Side-chain changes in a minibinder against a lipocalin-like protein

The target is Lipocalin-like domain-containing protein.

Target sequence: MKTFCSILILLFLLNSCQTETKQNYPDFLLGKWQRTNDELGKTTFENWEDNYTGIGFTLKKNDTVFKETLSIISKNDTLHLKVEGVNEQPTLFKFTEQTDSSFVCENPQNEFPTKIEYWLENKQLKAKVSNDEFDVEFVFERME

Starting binder sequence: ESELVRLVRRRADRFLRYLRRGLFFDPDGEFVFRMRVPWEEDGEERIYRLRVRLRLYEEDGDEYYTLDVERERQ

In silico complex, binder last:
């Protein structure tokens, strides 16, 4: 009886217990995006800065016809998507799922949407806003 | 008109109210969205998935819409 292979297995397991203390903000979202599935005559952009604040807006000719302010914030150790400039008060959607290239956030108290999904697919940013009855999909290309 | 058509129209009216509140949407022009409609067929409740194109237009100061509706296959 010459070998203690179980010690090596135990040491490997101990190396995996380090807990990350920083929130895992969605880096795939950063940048300037233009929606590819707008109706004719409108152009929609979503621009995300390195501090995870963003602006969603729609142009018709040279007029801004829609605008909202977006941000990713941490509340009670959980990320939230915060949407402002549309309702009288900000609307928060709590992150419920996340990968390196996707997230899902939810607010069951809102009428529409109650669920927002963002994901990266084939170099396109995609989003879906939904509730139990409806969904709408957005497809964006990176501008820069 | 059929009960399904009335149900679809009622749901489109509700979606139009969401559009007019402006969260994530400019509420003017044309929209493509999907709706999920519970519908009983042959004693079984199913979820119909419909792709809807809603077009808003104005005539004589009044606002109207049209719907083009397709059933999506699973």
């Amino acid at each position: 009886m010459k070998t203690f292979c179980s010690i090596l297995i135990l040491l490997f397991l101990l190396n995996s217990c380090q807990t990350e203390t920083k929130q895992n903000y969605p880096d795939f979202l950063l940048g300037k995006w233009q929606r590819t599935n707008d109706e004719l005559g409108k152009t929609t952009f979503e621009n995300w800065e390195d501090n995870y604040t963003g602006i969603g807006f729609t142009l018709k000719k040279n007029d801004t016809v829609f605008k909202e302010t977006l941000s990713i914030i941490s509340k009670n150790d959980t990320l939230h998507l915060k949407v402002e400039g549309v309702n009288e008060q900000p609307t928060l959607f709590k992150f419920t799922e996340q990968t390196d290239s996707s997230f899902v956030c939810e607010n069951p108290q809102n009428e529409f949407p109650t669920k927002i999904e963002y994901w990266l697919e084939n170099k396109q940013l995609k989003a879906k806003v939904s509730n139990d009855e409806f969904d709408v999909e957005f497809v964006f290309e990176r501008m820069e | 008109e059929s009960e399904l058509v009335r149900l679809v129209r009622r749901r489109a009216d509700r979606f139009l109210r969401y559009l007019r509140r402006g969260l994530f949407f400019d509420p003017d022009g044309e929209f493509v969205f999907r709706m999920r409609v519970p519908w009983e067929e042959d004693g079984e409740e199913r979820i119909y998935r419909l792709r809807v194109r809603l077009r808003l237009y104005e005539e004589d100061g009044d606002e109207y819409y049209t719907l083009d509706v397709e059933r999506e296959r699973q």

All structures and outcomes here are computed predictions, and nothing was measured.

The first variant is p.Gly22Arg, at a binder loop glycine that only grazes target Phe66 and Val86. The change seems to enhance predicted affinity, and this becomes the working design. Arg22 lies against both residues, while binder Leu23 gains a backbone hydrogen bond with target Val86. The added side chain probably helps seat the loop.

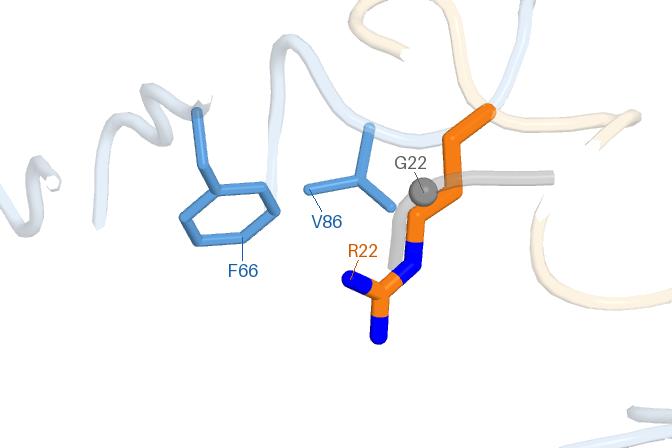
p.Gly22Arg beside target Phe66 and Val86, with the old residue gray, the new one orange and target residues blue. Here and below, any dashes link polar atoms that lie close in one sampled model; only those that persist from model to model count as bonds in the text.

Next, p.Met35Gln replaces a methionine on the binder's first strand that rests on target Phe134. If it is applied, binding is expected to go down, so Met35 stays. Glutamine still reaches the ring, but its polar amide is presumably a poorer partner for it.

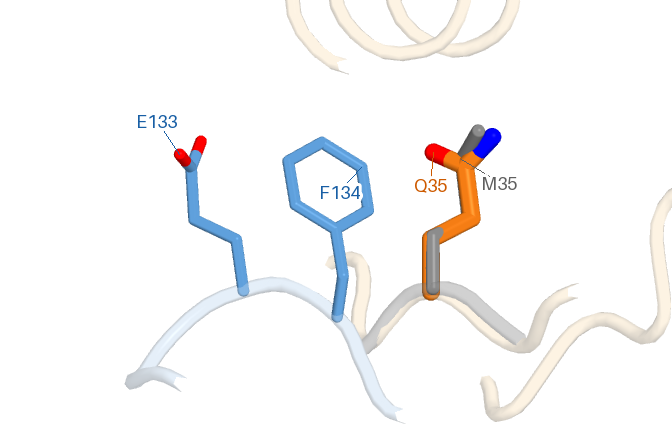
p.Met35Gln beside target Glu133 and Phe134.

On the same strand, p.Arg34Ser removes salt bridges to target Asp135 and Glu137. The short version: likely no change in predicted binding, and the working design keeps Arg34. Serine preserves the backbone hydrogen bond to Asp135, and binder Arg49 takes over the salt bridges, which may explain the tolerance.

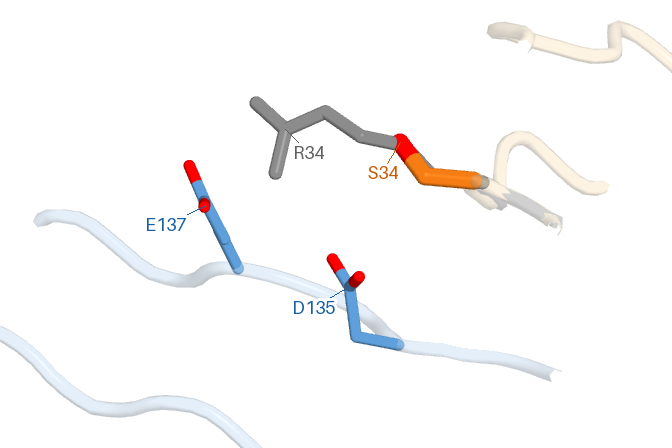
p.Arg34Ser beside target Asp135 and Glu137.

In p.Arg21Lys/p.Glu30Thr/p.Phe33Tyr, the old residues respectively form a salt bridge with target Glu111, make a backbone hydrogen bond to Lys42 and lean on Phe134. Taken together, the changes appear binding-neutral in the model and are not adopted. Those contacts persist, and binder Thr30 and Arg53 engage target Glu39. Binder Met35 and Arg36 lose contacts, perhaps offsetting the gains.

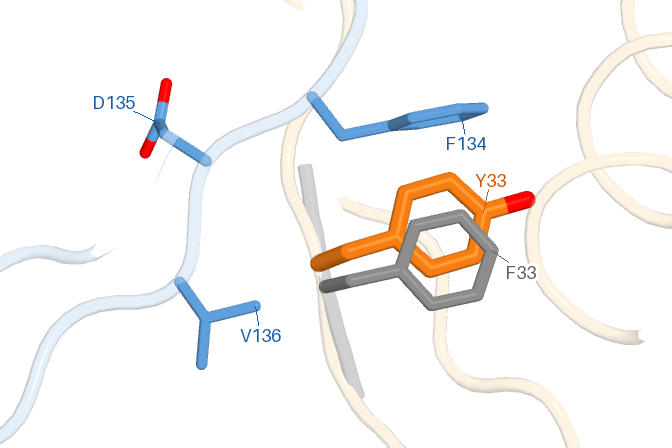
p.Phe33Tyr beside target Phe134, Asp135 and Val136.

With p.Phe15Asn/p.Val32Ala/p.Arg36Met, the binder alters a helix ring lying on target Phe112 and Phe134, a valine against Glu39 and an arginine backbone-paired with Glu133. This variant is predicted to leave the binder far less able to bind. It cannot be placed reliably on the target, so blaming the lost ring is only a guess.

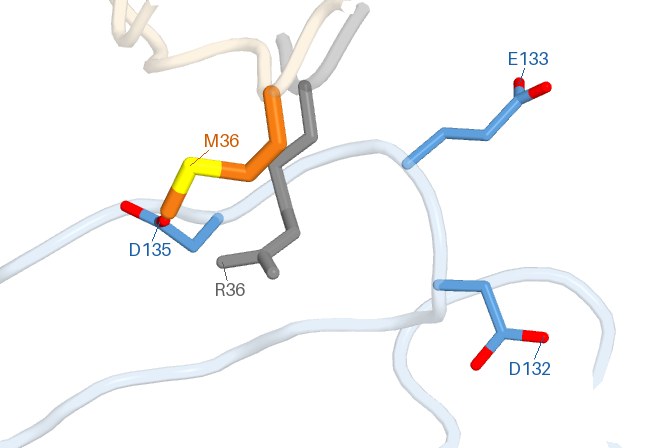
p.Arg36Met with target Asp132, Glu133 and Asp135.

The variant p.Arg21Ala/p.Phe31Leu/p.Phe33Tyr changes the partner of target Glu111, a ring skimming Glu39 and Lys42, and a ring on Phe134. It seems to diminish predicted affinity sharply. The binder shifts, the Glu111 salt bridge disappears, and binder Leu23 leaves target Val86. Tyr33 still meets Phe134 and was tolerated earlier, so suspicion falls more on the other changes.

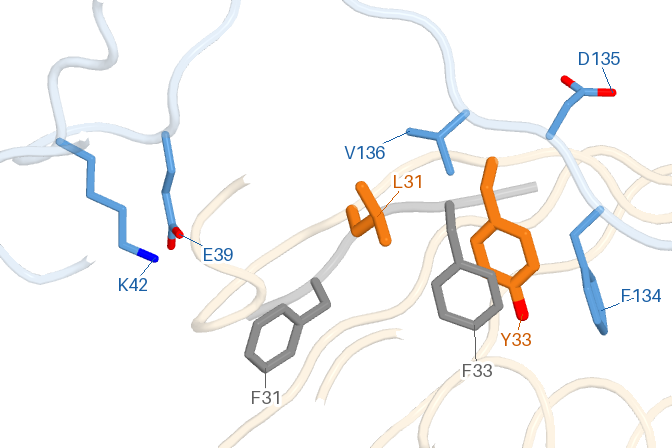
p.Phe33Tyr and p.Phe31Leu with target Glu39, Lys42, Phe134 and Val136.

In p.Phe33Leu/p.Met35Tyr/p.Arg36His, the first two strand residues sit against target Phe134 and the third pairs with the backbone of Glu133. If these are applied, binding is expected to fall steeply. No dependable bound arrangement emerges. Reshaping the surface around Phe134 may be responsible, though no single change is isolated.

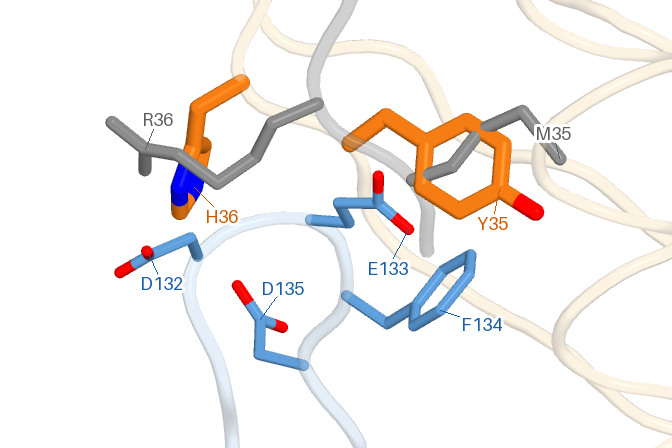
p.Arg36His and p.Met35Tyr with target Asp132 through Asp135.

Then comes p.Arg14Met/p.Tyr18Arg/p.Phe33Leu. Binder Arg14 forms a salt bridge with target Glu133, binder Tyr18 covers target Glu111 and Phe112, and all three old residues touch target Phe134. In short, the prediction is much worse binding. The binder moves, with Met14 making no lasting contact and Arg18 only brushing Glu111, although Leu33 stays on Phe134. The helix appears to lose its hold.

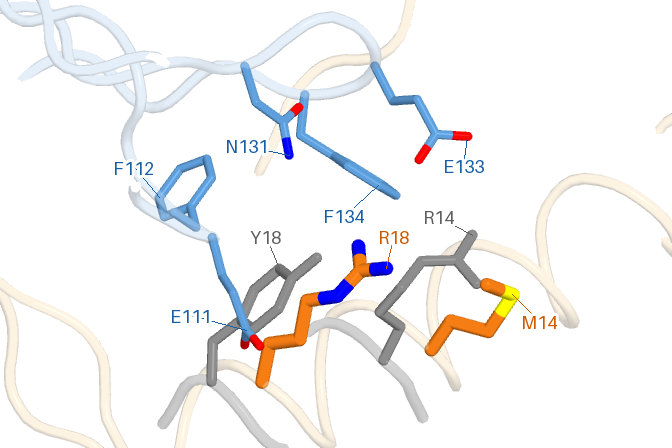
p.Tyr18Arg and p.Arg14Met with target Glu111, Phe112, Glu133 and Phe134.

Back in the loop, p.Arg22His replaces the arginine lying on target Phe66 and Val86. Taken on its own, it appears neutral for predicted binding, and Arg22 stays. Histidine keeps only the Val86 contact, suggesting that covering this valine matters more than arginine's charge or reach.

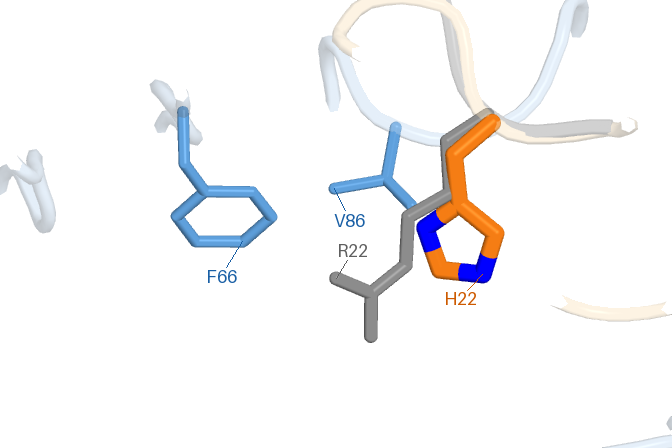
p.Arg22His beside target Phe66 and Val86.

The variant p.Asp26Trp/p.Asp28Trp/p.Glu30Asp alters an acidic stretch. Binder Asp26 forms a salt bridge with target Lys60, and the other two make backbone hydrogen bonds to target Lys60 and Lys42, respectively. The binder is predicted to be far less able to bind. It shifts, losing the Lys60 contacts, and its Asp30 sits near the like-charged target Glu39. Bulky neutral rings probably suit this lysine patch poorly.

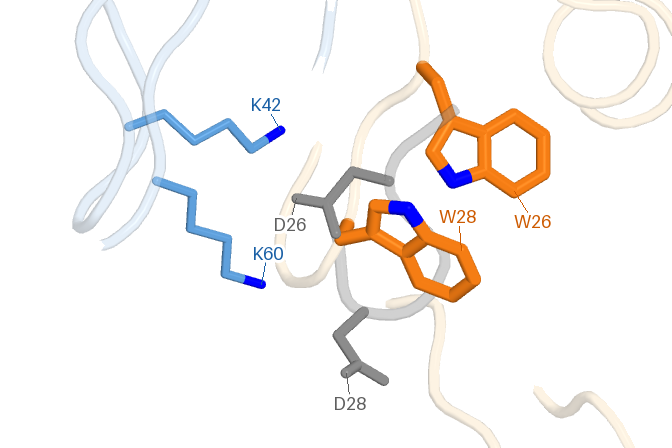
p.Asp26Trp and p.Asp28Trp near target Lys42 and Lys60, with the old binder laid onto the new pose.

Now p.Tyr18Arg is tried alone, removing the helix ring that covers target Glu111, Phe112 and Phe134. It seems to diminish modelled affinity greatly. Arginine hardly reaches Glu111 despite their opposite charges, and the binder slides into another position. This change is enough for a large loss, probably because the site needs aromatic packing.

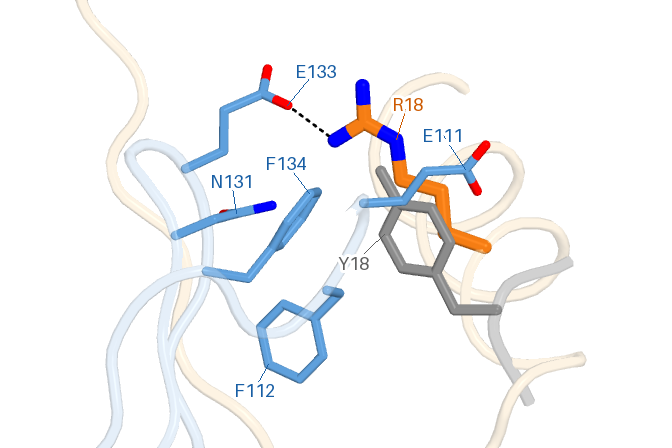
p.Tyr18Arg with target Glu111, Phe112 and Phe134.

In p.Phe15His/p.Tyr18His/p.Phe24Met, the old helix rings lie on target Phe112 and Phe134, and the loop ring on Val65, Phe66 and Lys67. With these applied, binding is expected to drop a long way. Binder His15 and His18 hydrogen-bond to target Glu133 and Glu111, and Met24 reaches target Thr58 and Phe66, but the binder is displaced. Polar bonds apparently cannot replace the hydrophobic contact.

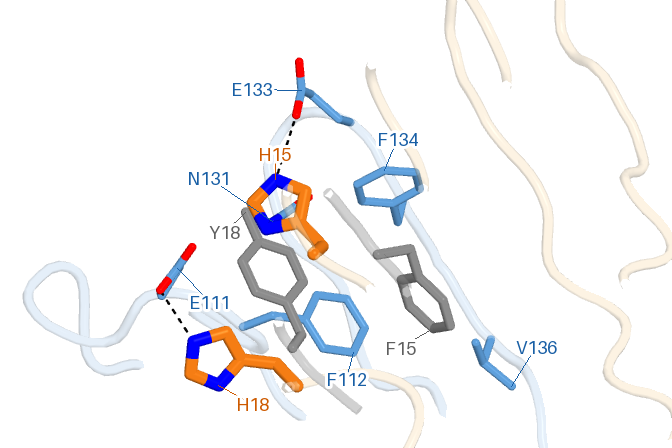
p.Tyr18His and p.Phe15His with target Glu111, Phe112, Glu133 and Phe134.

The variant p.Arg14Ile/p.Phe24Ser/p.Arg36Ile replaces two arginines that contact target Glu133, plus the loop ring on Val65 through Lys67. The short version: likely much worse binding, as computed. Ile36 keeps its backbone bond, but Ile14 loses the salt bridge, Ser24 scarcely meets target Val65, and binder Phe15 and Tyr18 leave target Phe134. Helix and loop may both contribute.

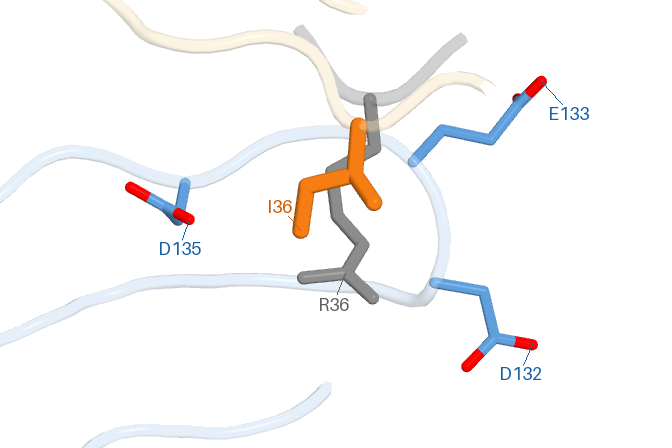
p.Arg36Ile with target Asp132, Glu133 and Asp135.

The single change p.Phe24Gln takes that same ring off target Val65, Phe66 and Lys67. On its own, it appears to disfavor binding in the model. Glutamine only skims Val65, and binder Leu23 loses its hold on target Gly85 and Val86. The ring therefore seems to support its loop neighbor too.

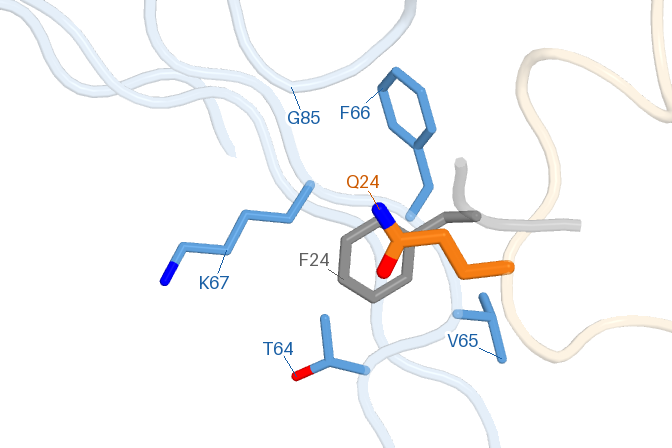
p.Phe24Gln with target Val65, Phe66, Lys67 and Gly85.

With p.Phe15Val/p.Asp26Leu/p.Arg34Ala, the binder gives up a ring on target Phe112 and Phe134, and salt bridges to Lys60, Asp135 and Glu137. The variant is predicted to be much less able to bind, and no trustworthy complex results. Since serine was tolerated at binder position 34, the other changes are likelier causes.

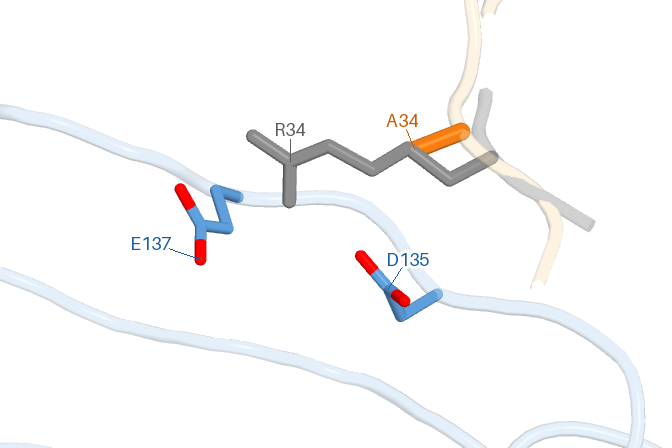
p.Arg34Ala near target Asp135 and Glu137, with the variant laid onto the earlier design's pose.

In p.Asp28Lys/p.Phe33His/p.Arg36Trp, the old residues contact target Lys60, Phe134 and Glu133, respectively. The combination seems to diminish predicted affinity severely. Its placement is too uncertain to read contacts, though repulsion near Lys60 and a more polar ring on Phe134 are plausible problems.

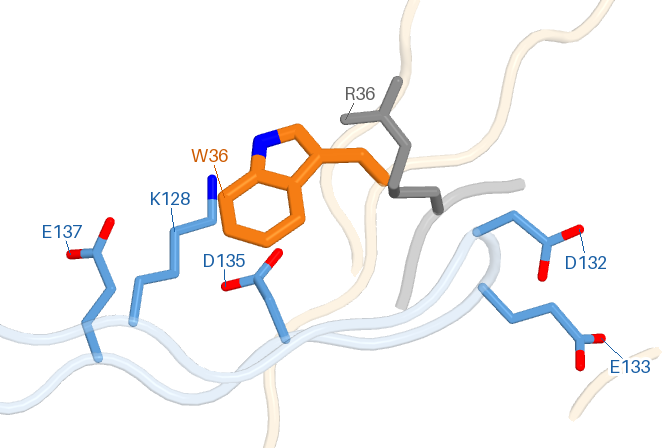
p.Arg36Trp near target Lys128, Glu133 and Asp135, with the variant laid onto the earlier design's pose.

The change p.Gly29Ala adds a methyl group to a loop glycine in marginal contact with target Lys60. If it is applied, binding is expected to go down, so the working design still carries only p.Gly22Arg. Alanine makes no persistent contact, and the contacts do not explain the loss. The turn may need glycine's backbone freedom.

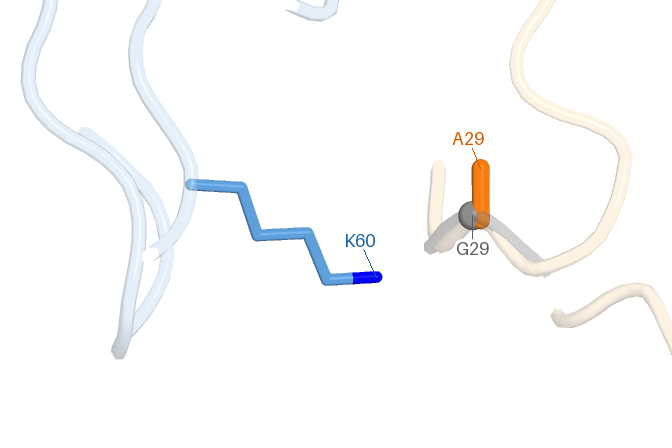
p.Gly29Ala near target Lys60.

In p.Val5Glu/p.Arg21Lys/p.Glu30Thr, the helix valine has no stable target contact, the arginine pairs with target Glu111, and the glutamate makes a backbone hydrogen bond to Lys42. In short, the prediction is better binding, and all three are kept. Binder Glu5 stays off the target, Lys21 and Thr30 preserve the old bonds, and Thr30 and Arg53 engage target Glu39. Removing an acid near Glu39 may help. However, the same changes at 21 and 30 were neutral alongside p.Phe33Tyr, so none can take sole credit.

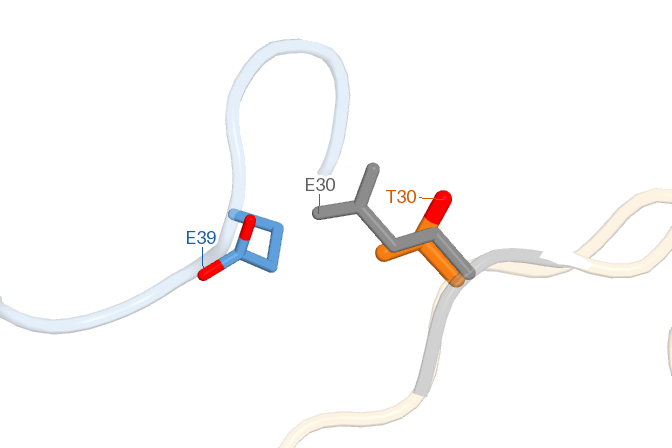
p.Glu30Thr beside target Glu39.

The best design overall, predicted to bind better than the start, carries p.Val5Glu/p.Arg21Lys/p.Gly22Arg/p.Glu30Thr.

Final binder sequence: ESELERLVRRRADRFLRYLRKRLFFDPDGTFVFRMRVPWEEDGEERIYRLRVRLRLYEEDGDEYYTLDVERERQ

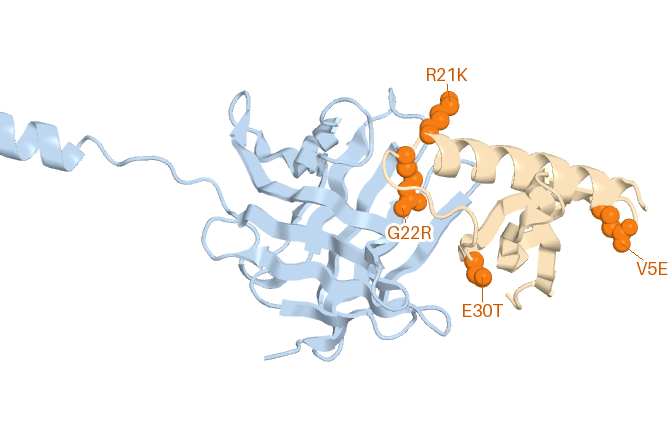
The final complex, with the target pale blue, the binder pale orange and side chains that differ from the start as orange spheres.

The predictions favor a binder that surrounds target Phe134 with aromatic and hydrophobic side chains: Phe15 and Tyr18 from the helix, which also cover target Phe112, and Phe33 and Met35 from the strand. Around this core, binder Arg11, Arg14 and either arginine or lysine at 21 meet target Glu133 and Glu111. Binder positions 34 and 36 pair with the target's backbone, and 34 tolerates serine when another arginine can step in.

In the binder's loop, the predictions favor arginine or histidine at 22 and Leu23 against target Val86, Phe24 on target Val65 through Lys67, and glycine at 29. The best design also keeps Asp26 by target Lys60 and puts a neutral threonine by target Glu39, though neither was tested alone. The clearest things to avoid in the binder are arginine at 18, glutamine at 24 or 35, alanine at 29, and combinations that strip the helix of its rings or load the acidic loop with bulk.